# Minibinder design against a Clostridia ATP-binding protein

Target sequence: MGAGRGTGVTHLSVLAANYLSSSLQRRTAVIEWNDHGSFFQIKATFRDSLEKRAGSADYGYKIFGVAYYMQGDPRVLARCMDGSYDDIVIDFGEMRASIRAEWLRCTVKIITASLSEWKLKAFMELLTEEDERRTGWIYTAAFGSEDIRREIERQFHILLKRVPLSVDAFSVDYRVMEWFGGIL

Starting binder: MPRIIAIAGAGTPMSLAALEEYFAEVQDAIAELEALGDPALEKELRNYERYYYVLRAMLKEHRRRQ

Predicted starting complex, target first:
């Protein structure tokens, strides 16, 4: 969670989960379905703040009312769906073939891109390849100039929403609340 | 049943050199498709044109920051 750099997939996933829990009072889980290990680092960072759970803890941990699940897969998702959650956020990491089927079955689909990290080839190819199948997907952008964001909107006929600057995925301020309120 | 809210990123960063190479490839593809003039390839041409304009904007921004 570096200053001014908190708009990656994991950051947005954790921020969304905390918005859903703290601002909307929804019972919320977030699943790490990628191999980056960020949720393990979160657990280590908040070790003294972890909420105690009865029974086995092999599937997750809880911080500030949000349940975090490492090593996401269809079994972990199925267990979360059998639970008492109102929302399940999935941090898929980077779009890839191995998660596409699960992605397409989700209720809300958010693609995020950093316009200052030169990832535009993959983003543009995704927009071209998915074509009509991406109807209803939500597109968000971090960093980069307004000129680039507008050009993408013009060329691909999408609404590309700039993610508000957030330095701490565990702190939901009024700008974040207002922004997610138009999306979730 | 809960809402399932999926978040994913789009791809891998490119170096500036790789980006400039890709831009050149896009320009070459447009020139070739325009020379063929095949109506069956018009969608492919339009896709490369979209890439061209976005890449041009990115390279312009990069040069401005130099």

All structures and effects described here are computed predictions of the binding interface, not measurements.

## 1. R3I, T12D, L55W and E61Y

With R3I, T12D, L55W and E61Y, predicted affinity decreases. On the binder's strand, I3 keeps its backbone hydrogen bonds but loses the salt bridge to target D87. In the second helix, W55 gives up leucine's contact with target M124, and Y61 loses glutamate's hydrogen bonds to target S145. Loop residue 12 stays peripheral. No single substitution can be blamed, and the starting binder remains the template.

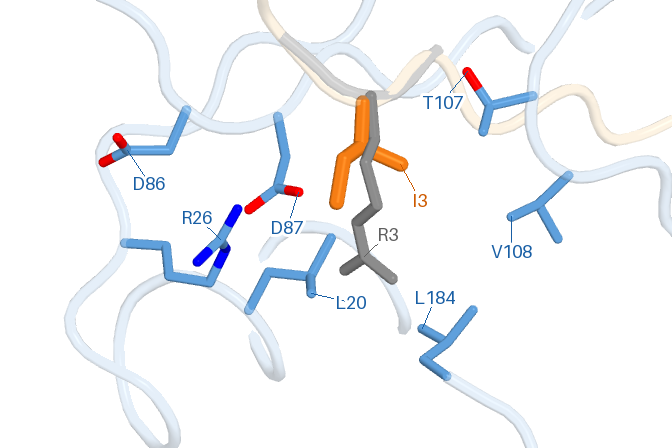
R3I near target R26, D87 and T107, with the old side chain in gray, the new one in orange and target residues in blue. Dashes in these pictures mark polar contacts in a single prediction; the text follows the consensus of the predictions, so the two can differ.

## 2. E61Q

E61Q leaves predicted affinity about the same. The neutral amide hydrogen-bonds to target D147 instead of S145 and still touches I148. One polar interaction appears to replace another, and the template keeps E61.

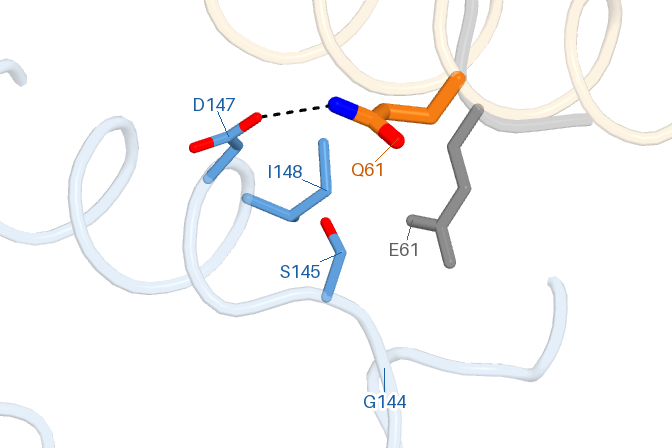
E61Q beside target S145, D147 and I148.

## 3. Y22M

Y22M is predicted to weaken binding sharply. Both residues reach from the binder's first helix to target K121, so the contacts do not explain the drop. A flat ring may support the lysine's hydrocarbon stem, or the binder's own fold, better than flexible methionine. Y22 stays.

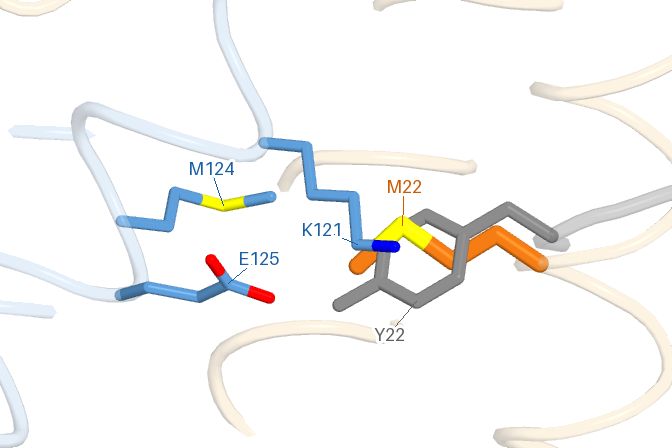
Y22M near target K121, M124 and E125.

## 4. I4L, I7T, M14S and Y53R

Predicted affinity falls with I4L, I7T, M14S and Y53R. On the binder's strand, L4 trades target I90 for I88, while T7 gains hydrogen bonds to target S13 and I90 but leaves V9 and L12. In the loop, S14 adds a hydrogen bond to target W118 and loses K121. Helical R53 hydrogen-bonds to target Q155 but loses E151. The new polar bonds may not repay the lost packing, and the set is dropped.

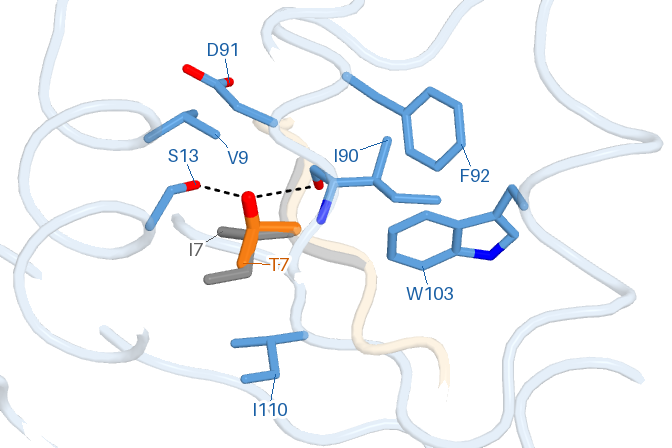
I7T among target V9, S13, I90 and I110.

## 5. L55Y

L55Y lowers predicted affinity. Tyrosine keeps the contact with target M124 and adds K121, while binder E61 loses its side-chain hydrogen bond to target S145. Tryptophan here also belonged to a poorer design, suggesting that a bulky ring fits less well than leucine. The template retains L55.

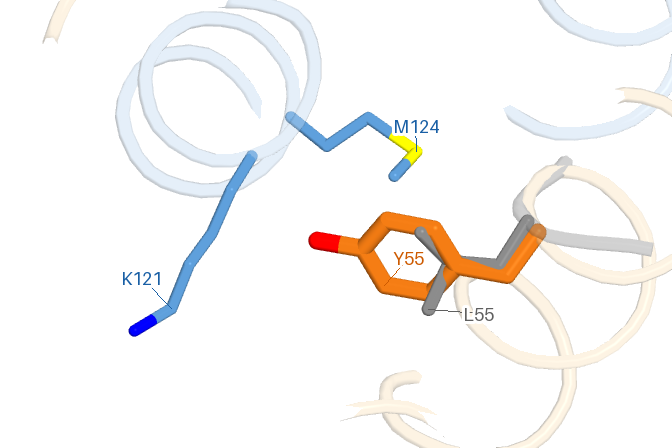
L55Y beside target K121 and M124.

## 6. M58V

M58V is predicted to strengthen binding. From the second helix, valine touches the same hydrophobic target residues as methionine: W118, L120 and I148. The contacts alone do not explain the gain, but a compact side chain may fit with less loss of flexibility. This design becomes the template, although binder E61 now lies near the like-charged target D147.

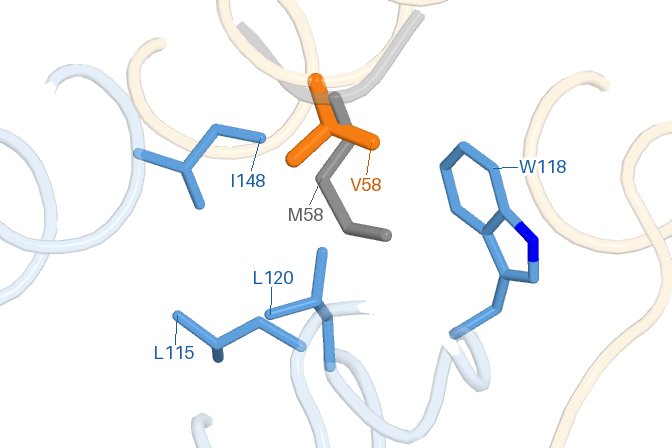
M58V against target W118, L120 and I148.

## 7. A10I

Predicted affinity holds steady with A10I. Just beyond the binder's strand, isoleucine keeps the contact with target F123 and adds M95, I111, A122 and L126. The pocket seems to have room, but filling it brings no clear benefit, so A10 stays.

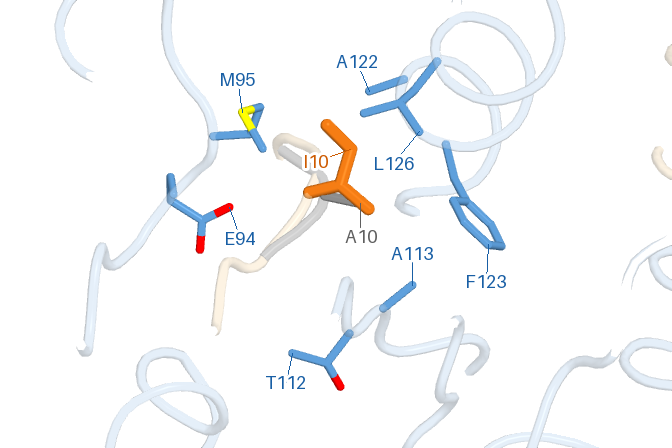
A10I among target M95, A122, F123 and L126.

## 8. R3K

R3K makes little difference to predicted affinity. Lysine preserves the strand's backbone bonds to target D86 and I88. It loses the salt bridge to D87 but also avoids the positive charge of target R26, and these effects may cancel. The template keeps R3.

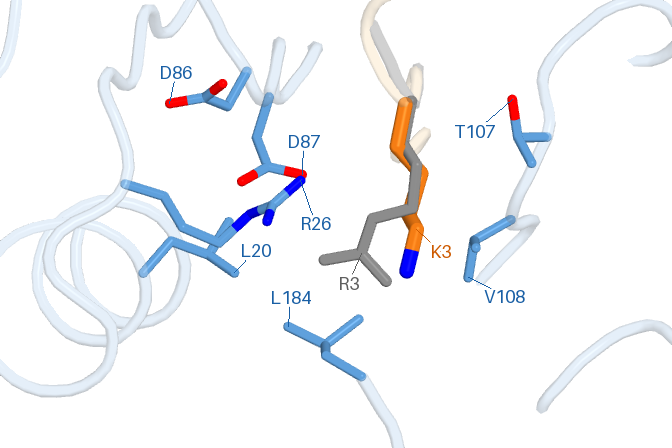
R3K near target R26, D86, D87 and T107.

## 9. I5L

With I5L, predicted affinity is essentially unchanged. Leucine maintains the strand pairing and the contacts with target V89, V108 and L184, and also reaches L20. Elsewhere, binder K43 loses its salt bridge to target D131. Either aliphatic side chain appears to suit this hydrophobic site, and I5 is retained.

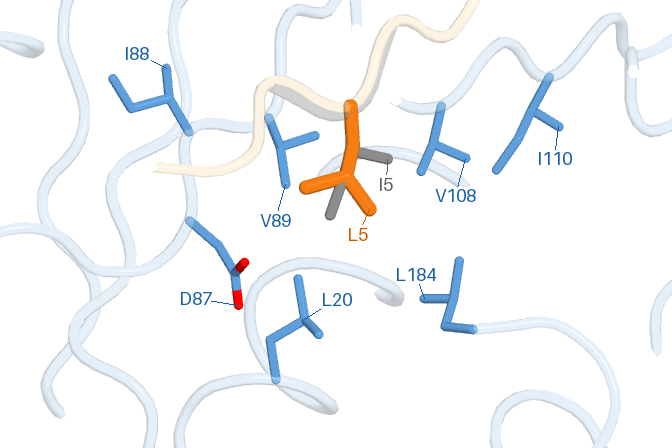
I5L among target L20, V89, V108 and L184.

## 10. R50K, V58M, K60R and E61D

Together, R50K, V58M, K60R and E61D leave predicted affinity level. All lie in the second helix. K50 loses a hydrogen bond to target Q155, M58 keeps valine's partners, and residue 60 makes no lasting contact. D61 touches target I148 and is no longer close to D147, which forms a salt bridge with binder R64. These changes may offset the return to methionine, but none is carried forward.

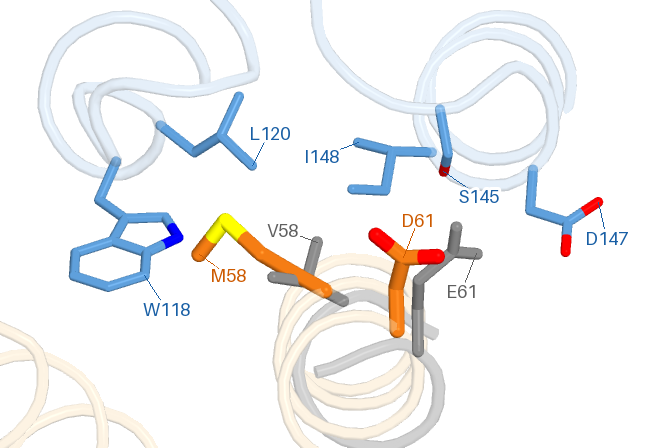
V58M and E61D near target W118, L120, D147 and I148.

## 11. A8Y, A10M, G11K and E61H

The combination of A8Y, A10M, G11K and E61H is predicted to weaken binding. Strand residue Y8 adds target I111, M10 extends toward target A122 and L126, and helical H61 rests against target S145 and I148. However, loop positions 10 and 11 both lose their backbone hydrogen bonds to target E94. The added bulk may displace the loop, though the cause is not isolated. The template stands.

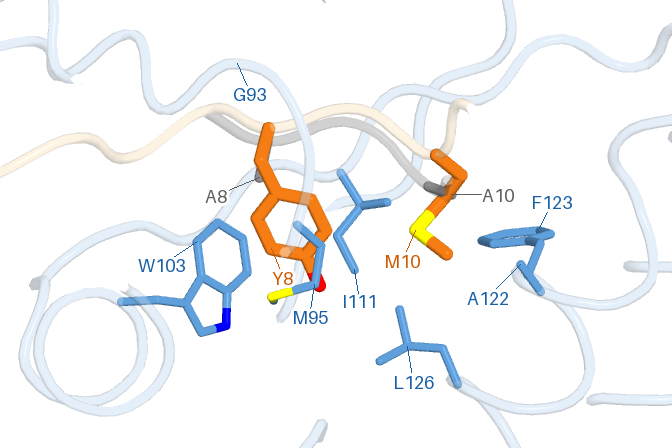
A8Y and A10M among target M95, W103, I111 and F123.

## 12. A6R, A8L, K43R and Y51L

Predicted affinity drops steeply with A6R, A8L, K43R and Y51L. On the strand, R6 finds hydrogen bonds to target E102 and T107 but places a charge beside the aromatic F92 and W103. L8 keeps alanine's partners, while binder I4 loses a backbone bond to target T107. In the second helix, R43 loses the salt bridge to target D131, and L51 loses target F156 and the hydrogen bond to T128. Both regions may contribute, and the set is discarded.

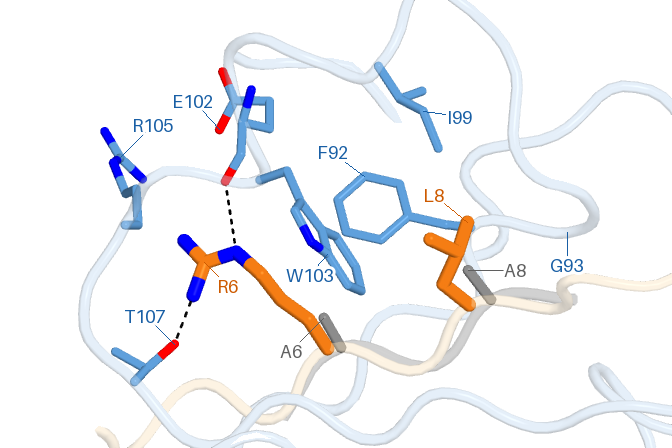
A6R and A8L near target F92, E102, W103 and T107.

## 13. L16I, Y22F, R50K and Y53K

L16I, Y22F, R50K and Y53K increase predicted affinity. In the first helix, residue 16 stays off the interface and F22 keeps a ring against target K121, suggesting that the hydroxyl is dispensable. In the second helix, K50 and K53 both still touch target Q155, although K50 lacks arginine's hydrogen bond. Binder Y51 gains target E125, while binder H62 loses target W118. The contacts do not reveal which substitution helps, and all four enter the template.

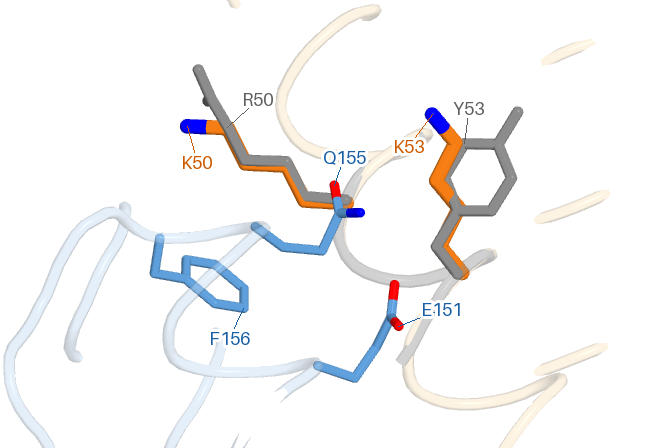
R50K and Y53K near target E151, Q155 and F156.

## 14. Y51K

Y51K reduces predicted affinity. Lysine still reaches from the second helix to target M124 and T128, but loses E125, F156 and the hydrogen bond to T128. Leucine also lacked F156 and that bond, so tyrosine's ring and hydroxyl probably suit this partly polar surface. Y51 stays.

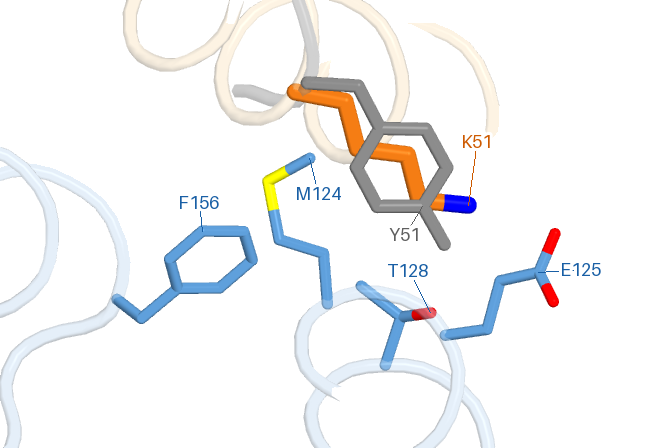
Y51K beside target M124, E125, T128 and F156.

## 15. M1A, A8Q, K50V and E61Q

Binding is predicted to weaken with M1A, A8Q, K50V and E61Q. Terminal A1 loses a marginal contact with target M81, and helical V50 keeps target Q155 and F156. Q61 retains a hydrogen bond to target S145, and this substitution was neutral alone on an earlier template. Q8 puts a polar amide among target M95, W103 and I111, a plausible but unproven cost. The template is unchanged.

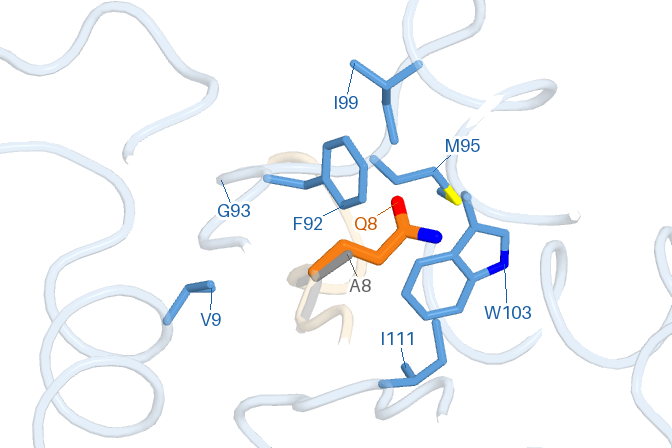
A8Q among target M95, W103 and I111.

## 16. P13V

Predicted affinity decreases with P13V. Both loop residues touch target K119, so the contacts offer no explanation. Proline's rigidity may help position neighboring binder M14 for its backbone bond to target W118. P13 is retained.

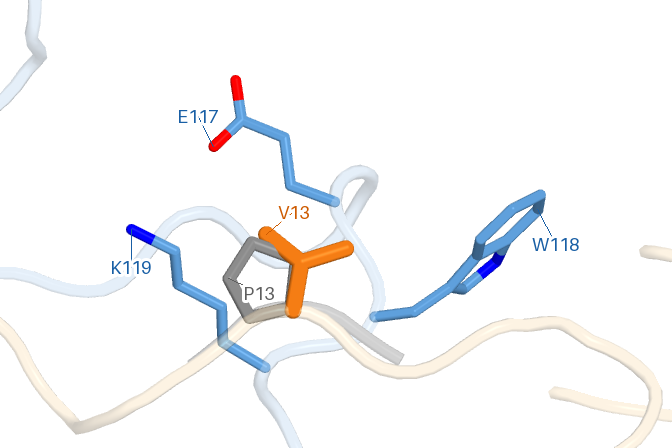
P13V near target E117, W118 and K119.

## What the predictions favor

Design 13 is the best overall, carrying L16I, Y22F, R50K, Y53K and M58V, with higher predicted affinity than the starting binder.

Final binder: MPRIIAIAGAGTPMSIAALEEFFAEVQDAIAELEALGDPALEKELRNYEKYYKVLRAVLKEHRRRQ

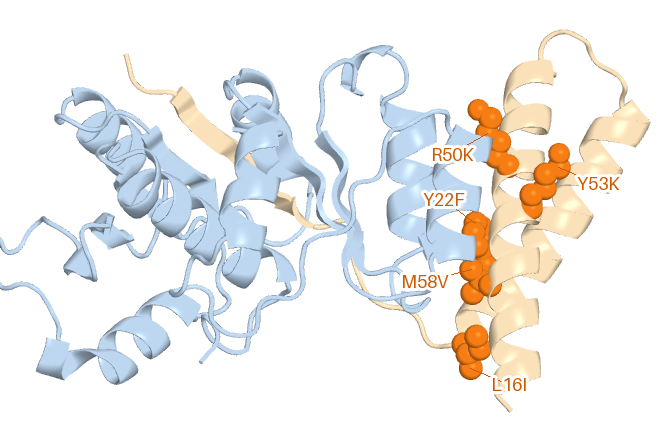
The final complex, with the target in pale blue, the binder in pale orange and side chains that differ from the start as orange spheres.

The predictions favor a binder strand, residues 3 to 9, that pairs with the target backbone on both sides, along D86 to M95 and T107 to T112. It carries aliphatic side chains at 4, 5 and 7 and alanine at 6 and 8. Every design enlarging 6 or 8 fares worse, though always alongside other substitutions. The following loop does well with P13 and with backbone bonds to target E94 and W118.

On the binder's helices, the models favor an aromatic ring at 22 against target K121, tyrosine at 51 against T128 and F156, leucine at 55 against M124, and valine at 58 against L120 and I148. Positions 3, 5, 10 and 61 tolerate some variation. Avoid methionine at 22, lysine at 51, bulky rings at 55 and valine at 13, and be cautious with polar groups on the strand's hydrophobic positions. Extra contacts alone do not reliably raise predicted affinity.